The target is FlhD, a flagellar transcriptional regulator from Burkholderia mallei: MSATSEMLAEINEVNLSYLLLAQRLLREDKAMGMFRMGISEELADVLVNLTLAQTVKLAASNQMLCRFRFDDHALLSSLADKGRSSAVSHAHSAILMAGQPVESLR

The starting design is a 92-residue helical minibinder: SMDERPKELFVEDMKNGTPLEKQISVVNFIKFMQDRKRKSGSDKPYDTMMEALKELSEELPEEVLEIVRNFLSSLSPAEREFAEEFLKRALN

Predicted starting complex, target first:
Amino acid sequence: MSATSEMLAEINEVNLSYLLLAQRLLREDKAMGMFRMGISEELADVLVNLTLAQTVKLAASNQMLCRFRFDDHALLSSLADKGRSSAVSHAHSAILMAGQPVESLR
Amino acid sequence: SMDERPKELFVEDMKNGTPLEKQISVVNFIKFMQDRKRKSGSDKPYDTMMEALKELSEELPEEVLEIVRNFLSSLSPAEREFAEEFLKRALN
């Protein structure tokens, strides 16, 4: 199996695990599942009602079904680079870190 | 109940969570409140985080509200603007 084919298979495996976990969480405690995943009830109802065949078909896409709940590059970079500081990165990290006062953004 | 469980989860996160977990939990709770508001016949999303917080005062114990107020009061105006944009993205 080529490295590219292996990577696509890993994406499919993650997608399947995500969908099955989402269904389990929502079936066990719908309010908790919706809260932890940050999804609407309308989406939760769709996910819960997927058949196994539909779930497998959806998981077999060539792209990740789950996404970062935020895509602010500066925020994620600030977490990855704890030794580098800038006014923007520091302010974004402080928002994420909650309750650490920071200077105003520049 | 469906209305009480999100409050319990939010309270636990605000008392025991890391700063990141607290920030995410605020977003999760605001989304829960917005979804509930839409089900009651309103389709207007919250315009600001402060508008959502006014409704929080009706839902949460004062101890938790003080934790939330202290967290939000530590944000600069630019940080509040960023947090509002973050909330909007999380609702996609």

The site on FlhD includes a hydrophobic patch of Ala31, Met32, Met34 and Phe35, flanked by the charged Asp29, Arg36, Glu41 and Glu42. Another stretch of the target contributes Arg69, Phe70, Leu75 and Leu79. All structures and binding outcomes here are computed, not measured in a laboratory.

Each variant is compared with the baseline, the best design so far. At first that is the starting design, which has no reliable placement on the target, so its contacts are unknown.

Q: S74Y+F86W puts larger aromatic side chains on binder helices 4 and 5. Does it strengthen, weaken or preserve binding?

A: Preserves it, by this estimate. The binder still has no clear pose, and the baseline stays.

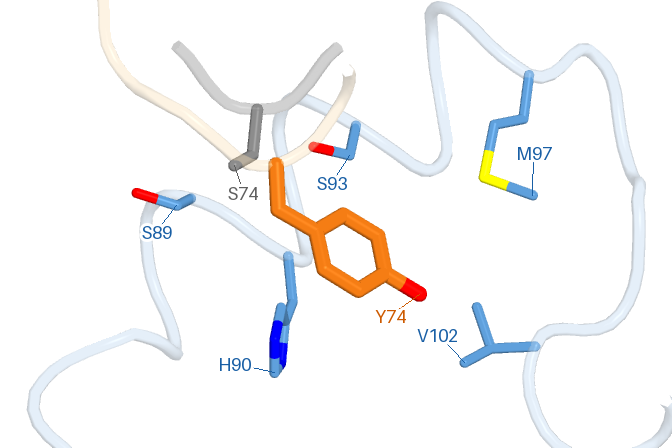
S74Y is shown with the old side chain in gray, the new in orange, and target Ser89, His90, Ser93, Met97 and Val102 in blue. In every panel, a dashed line is a polar contact in that particular model; the description keeps to bonds found in a majority of the models.

Q: L20V+F71L+R89Y trims two hydrophobic residues and trades a helix 5 charge for a ring. Does the binder attach better?

A: No, about as before, the prediction says. No dependable interface appears, and the edits are dropped.

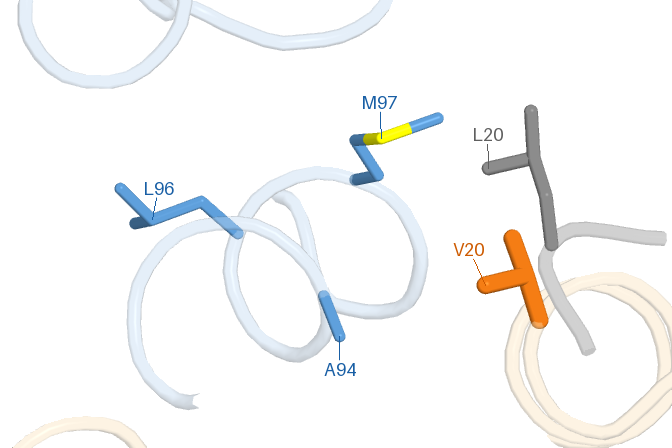
L20V is shown with target Ala94, Leu96 and Met97.

Q: D13Y+F82K removes an acid from helix 1 and adds a positive charge to helix 5. Does it favour or disfavour binding?

A: It disfavours predicted binding. With neither design reliably placed, contacts cannot say why.

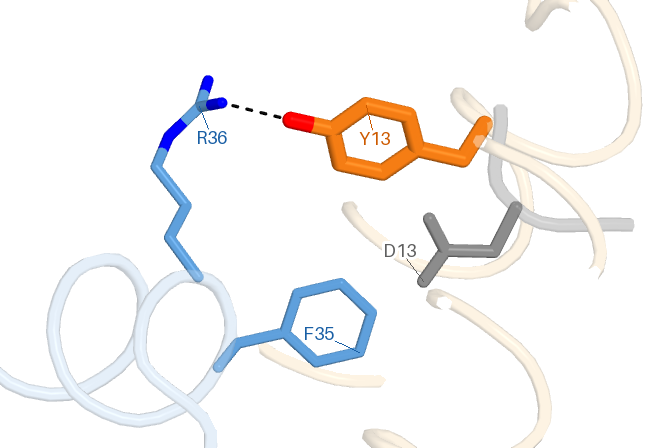
D13Y is shown with target Phe35 and Arg36.

Q: R5Y+F71Y places tyrosines on helices 1 and 4. Is binding strengthened, weakened or preserved?

A: Weakened, by this estimate. The pose remains uncertain, and neither tyrosine can be singled out.

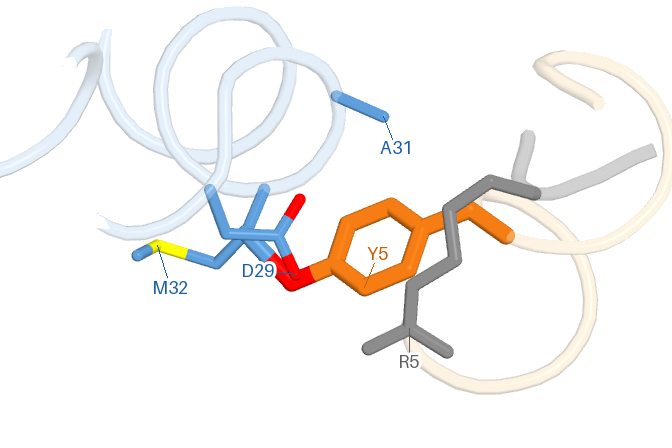
R5Y is shown with target Asp29, Ala31 and Met32.

Q: R5W+N28V+D35S strips two charges and an amide from helices 1 and 2. Does the binder attach better?

A: No, it is predicted to attach less well. Again there is no trustworthy interface to interpret.

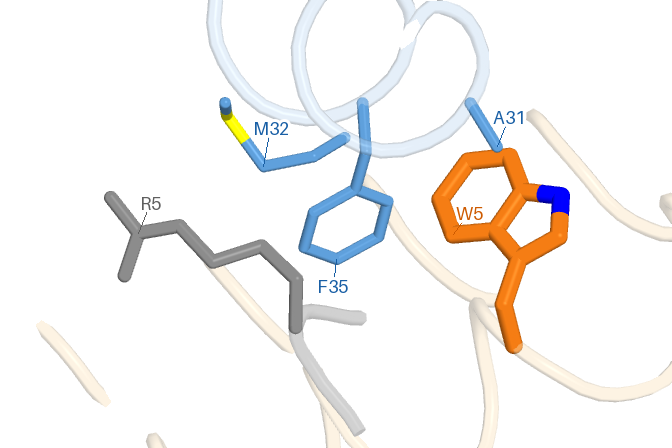
R5W is shown with target Ala31, Met32 and Phe35.

Q: D13E+P19F+K39N lengthens an acid, swaps a proline for an aromatic and removes a positive charge. Is binding favoured or disfavoured?

A: Disfavoured, as computed. The binder still finds no definite position, and the starting design remains the baseline.

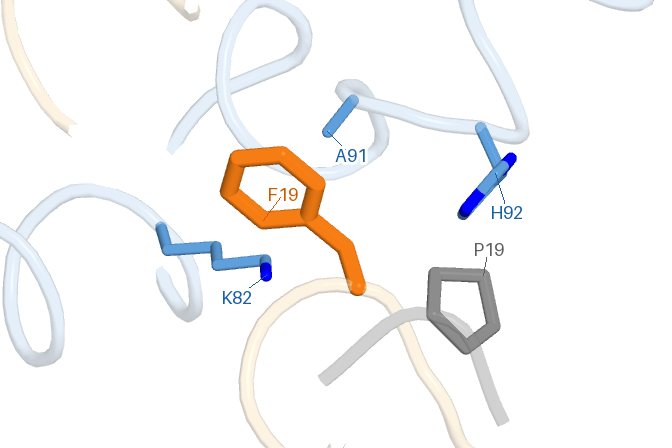
P19F is shown with target Lys82, Ala91 and His92.

Q: Q23E+R69K adds an acid to helix 2 and exchanges basic residues on helix 4. Does it strengthen, weaken or preserve binding?

A: Strengthens it slightly, by this estimate, and this variant becomes the baseline. A credible pose emerges, with binder Glu23 grazing target Ser89, His90, Ala91 and Ser93, while binder Lys69 makes no lasting contact. Such light touches do little to explain the gain.

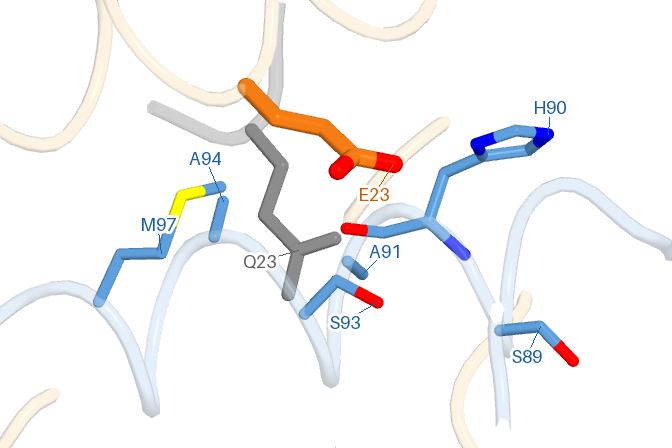
Q23E is shown with target Ser89, His90, Ala91 and Ser93.

Q: Binder Phe10 brushes target Phe35. Binder Asn28 rests against that same residue and hydrogen-bonds to its backbone and to target Arg69. After F10I+N28K, does the binder attach better?

A: No, it is predicted to attach less well, and the pose becomes uncertain again. A long, positive lysine probably cannot reproduce the amide's hydrogen bonds, particularly beside an arginine, though losing the ring at binder position 10 may also matter.

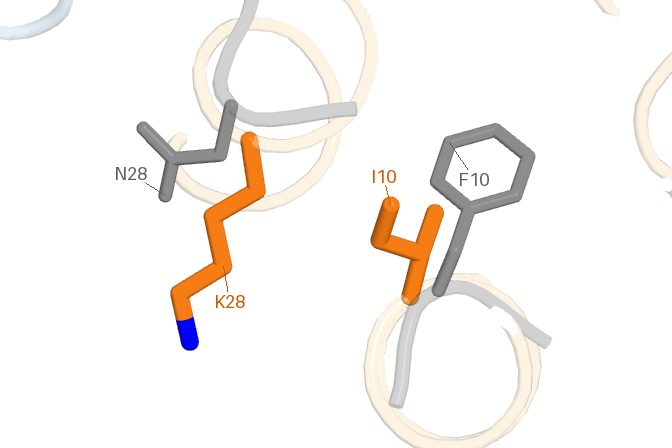
F10I+N28K is shown with no target residue near enough to draw.

Q: Binder Ser74 and Arg89 have no consistent target contact. Does S74Y+R89M favour or disfavour binding?

A: It does neither in the prediction, so the baseline stays. In a shifted pose, binder Tyr74 meets target Ala87, binder Leu20 and Glu23 reach target Leu75, and Glu23 hydrogen-bonds to target Ser93. Binder Met2 leaves target Lys30. The new contacts bring no clear net benefit.

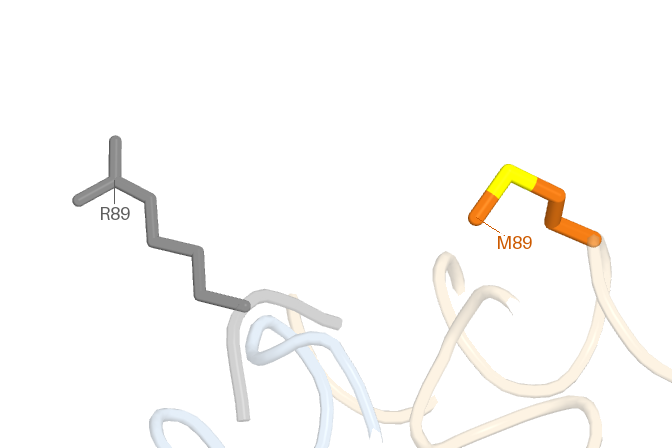
R89M is shown with no target residue in drawing range.

Q: Binder Glu23 skims the target around His90, while binder Ser74 and Ala90 have no stable partners there. Does E23V+S74D+A90V strengthen, weaken or preserve binding?

A: Preserves it, by this estimate, though in a different pose. Binder Asp74 forms a backbone hydrogen bond with target Lys82, and binder Val23 and Val90 just reach target Leu79 and Arg69, respectively. These contacts may be too slight to matter, and the edits are not kept.

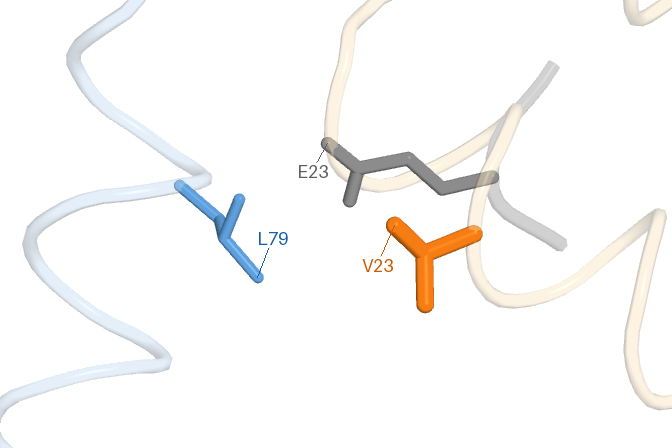
E23V is shown with target Leu79.

Q: Binder Pro6 sits against target Phe35, and binder Glu23 has only its glancing contacts. After P6G+E23Q, does the binder attach better?

A: Yes, it is predicted to attach better, making this the new baseline. Gly6 only grazes target Phe35, and the restored Gln23 has no regular contact. However, the pose shifts so that binder Phe32 settles onto target Ala31, Met34 and Phe35. Removing the proline may let this ring reach the hydrophobic patch, although the two edits are not tested separately.

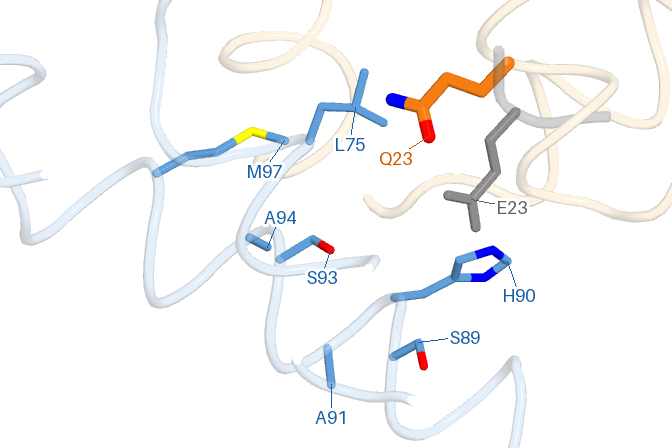
E23Q is shown with target Leu75, Ser89, His90 and Ser93.

Q: Binder Asp13 forms a salt bridge with target Arg36, while Ser76, in a binder loop, has no steady partner. Does D13Y+S76W favour or disfavour binding?

A: Neither, as modelled, and the baseline holds. Tyr13 hydrogen-bonds to target Arg36 and leans on target Phe35, which may compensate for the lost salt bridge. As the pose shifts, Trp76 meets target Arg67 and binder Thr18 and Leu20 reach target His92, but binder Met2 leaves target Ala31.

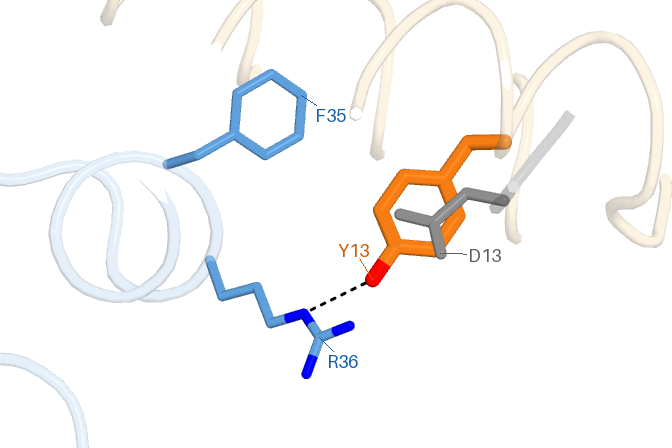
D13Y is shown with target Phe35 and Arg36.

Q: Binder Asp3, in helix 1, and Pro61 and Ile67, in helix 4, make no sustained target contact. Does D3L+P61A+I67L strengthen, weaken or preserve binding?

A: Strengthens it, by this estimate, and all three edits join the baseline. The new side chains do not engage the target either, but the pose adjusts. Binder Lys39 gains a salt bridge with target Glu42, while binder Asp35 comes near that same negative charge. The benefit is presumably indirect, perhaps because leucine and alanine suit helices better than aspartate and proline do.

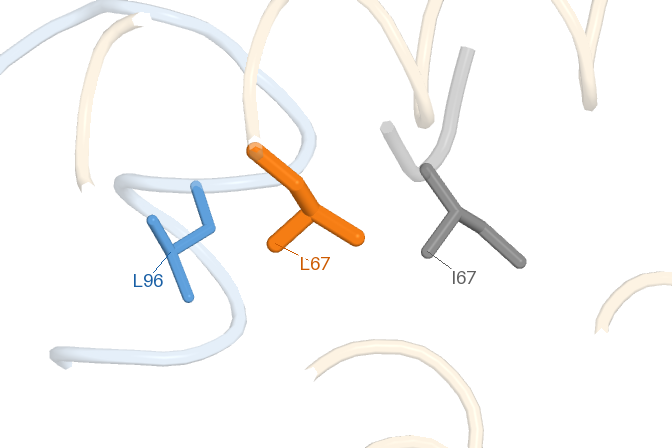
I67L is shown with target Leu96.

Q: Binder Leu20 lies against target Leu75, and binder Arg38 pairs with target Glu42. After L20E+R38K, does the binder attach better?

A: No, predicted attachment is about as before, and the baseline stays. The binder shifts, with Glu20 forming a salt bridge to target Arg106, hydrogen-bonding to the backbone of target Gly99 and nestling near target His92. Meanwhile, binder positions 38 and 39 both lose their bridges to target Glu42. Gains at one end of helix 2 seem to cancel losses at the other.

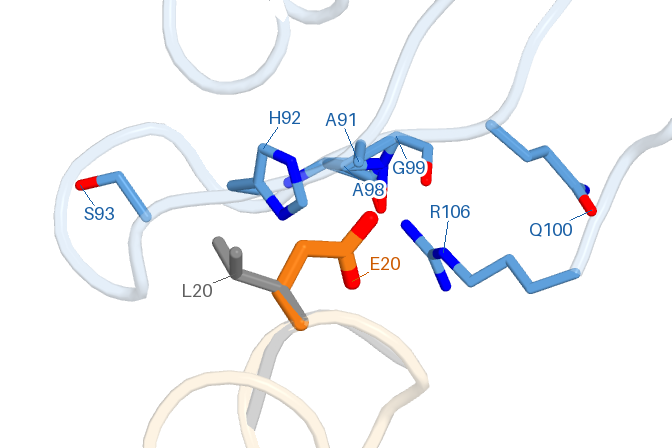
L20E is shown with target Ala91, His92, Ala98, Gly99 and Arg106.

Q: Binder Leu9 presses on target Met32 and Phe35, and binder Arg36 makes a salt bridge with target Glu41. Does L9I+R36Q favour or disfavour binding?

A: It disfavours computed binding. Ile9 keeps the same partners, but Gln36 offers target Glu41 only a hydrogen bond, and binder Lys39 loses its bridge to target Glu42 as the pose moves. Weaker charge pairing is a plausible cause, though isoleucine's different shape could contribute. New contacts from binder Pro19 to target Gln100, Pro101 and Ser104 do not make up the difference.

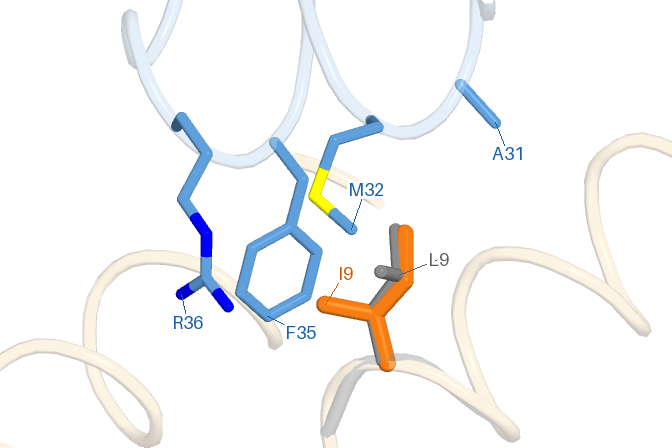
L9I is shown with target Ala31, Met32, Phe35 and Arg36.

Q: Binder Met2 covers target Ala31 and Met34, binder Gly6 grazes target Phe35, and binder Asn70 has no firm contact. Does M2L+G6F+N70A strengthen, weaken or preserve binding?

A: Weakens it slightly, by this estimate. Phe6 spreads over target Ala31, Met34 and Phe35, Leu2 keeps only Ala31, and Ala70 brushes target Ala94 and Ile95. The shifted binder picks up contacts with target Asp29 and Met97, but its Phe10 and Phe29 leave target Phe35 and its Phe32 leaves target Ala31. The added ring may be displacing rings that already serve this patch.

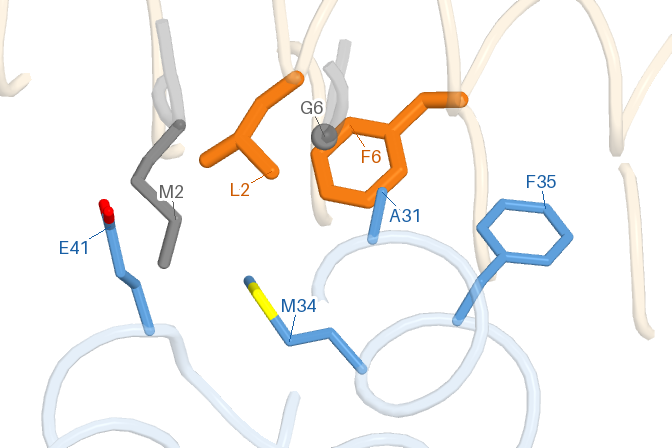
M2L+G6F is shown with target Ala31, Met34, Phe35 and Glu41.

Q: Binder Arg5 bridges to target Asp29 and rests on target Ala31, while binder Asp13 bridges to target Arg36. After R5L+D13W, does the binder attach better?

A: No, it is predicted to attach far less well, and no reliable pose remains. These salt bridges may orient helix 1 across the patch in a way that hydrophobic side chains cannot. Since tyrosine at position 13 is tolerated in D13Y+S76W, the cause could be losing Arg5, losing both bridges, or tryptophan's bulk.

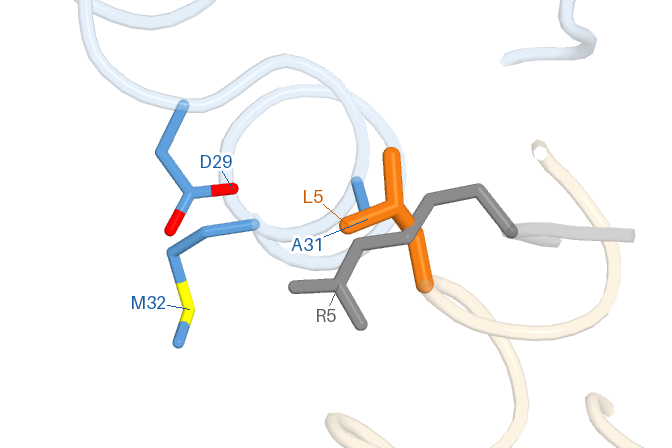
R5L is shown with target Asp29, Ala31 and Met32.

Q: Binder Gln23 lightly touches target Leu75, and binder Leu67 has no persistent target contact. Does Q23M+L67F favour or disfavour binding?

A: It strongly disfavours predicted binding, and the binder loses its defined placement. The old contacts do not explain so large a drop. One possibility is that the bulkier Phe67 disturbs the binder's own helix packing.

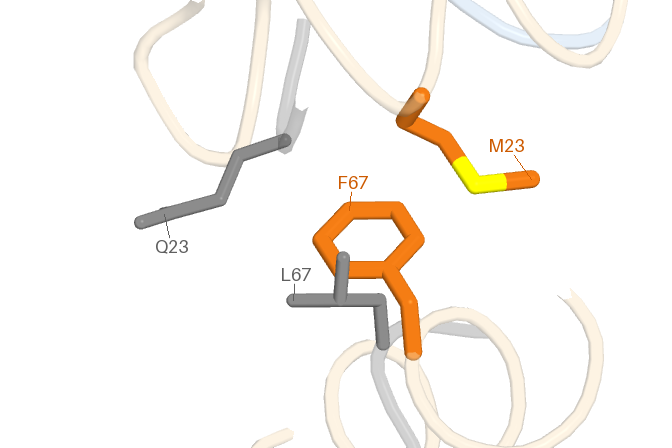
Q23M+L67F is shown with no target residue close enough to include.

The best design overall carries D3L+P6G+P61A+I67L+R69K: SMLERGKELFVEDMKNGTPLEKQISVVNFIKFMQDRKRKSGSDKPYDTMMEALKELSEELAEEVLELVKNFLSSLSPAEREFAEEFLKRALN

Its predicted binding is far better than the starting design's, although the modelled interface is only moderately certain. None of the retained edits makes a substantial target contact, so they probably help by positioning residues the binder already has.

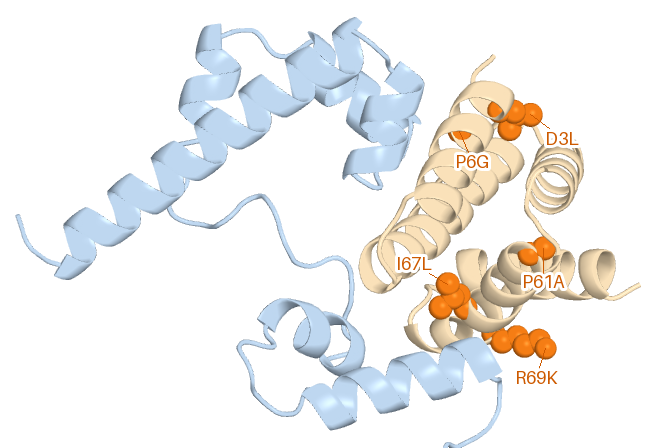
The whole complex is shown with the target in pale blue, the binder in pale orange, and side chains that differ from the start as orange spheres.

For this target, the predictions favour a hydrophobic centre on binder helices 1 and 2. Binder Leu9, Phe10, Phe29 and Phe32 gather around target Phe35, and binder Met2 helps cover target Ala31 and Met34. Binder Leu20 and Ile24 add nonpolar contacts with target Leu75 and Phe70. A compact amide suits binder position 28, where it hydrogen-bonds to target Arg69 and the Phe35 backbone.

Around that centre, they favour complementary charges: binder Arg5 for target Asp29, binder Asp13 (or possibly a hydrogen-bonding tyrosine) for target Arg36, and binder Arg36, Arg38 and Lys39 for target Glu41 and Glu42.

Because every variant combines edits, the cautions are inferences. The predictions favour keeping binder position 6 small, and argue against replacing Arg5 or Asn28, neutralising the basic end of helix 2, or pairing methionine at position 23 with phenylalanine at 67. Extra contacts with the target's C-terminal stretch bring no consistent predicted gain, so they are a poor trade for those around target Phe35 and its charged neighbours.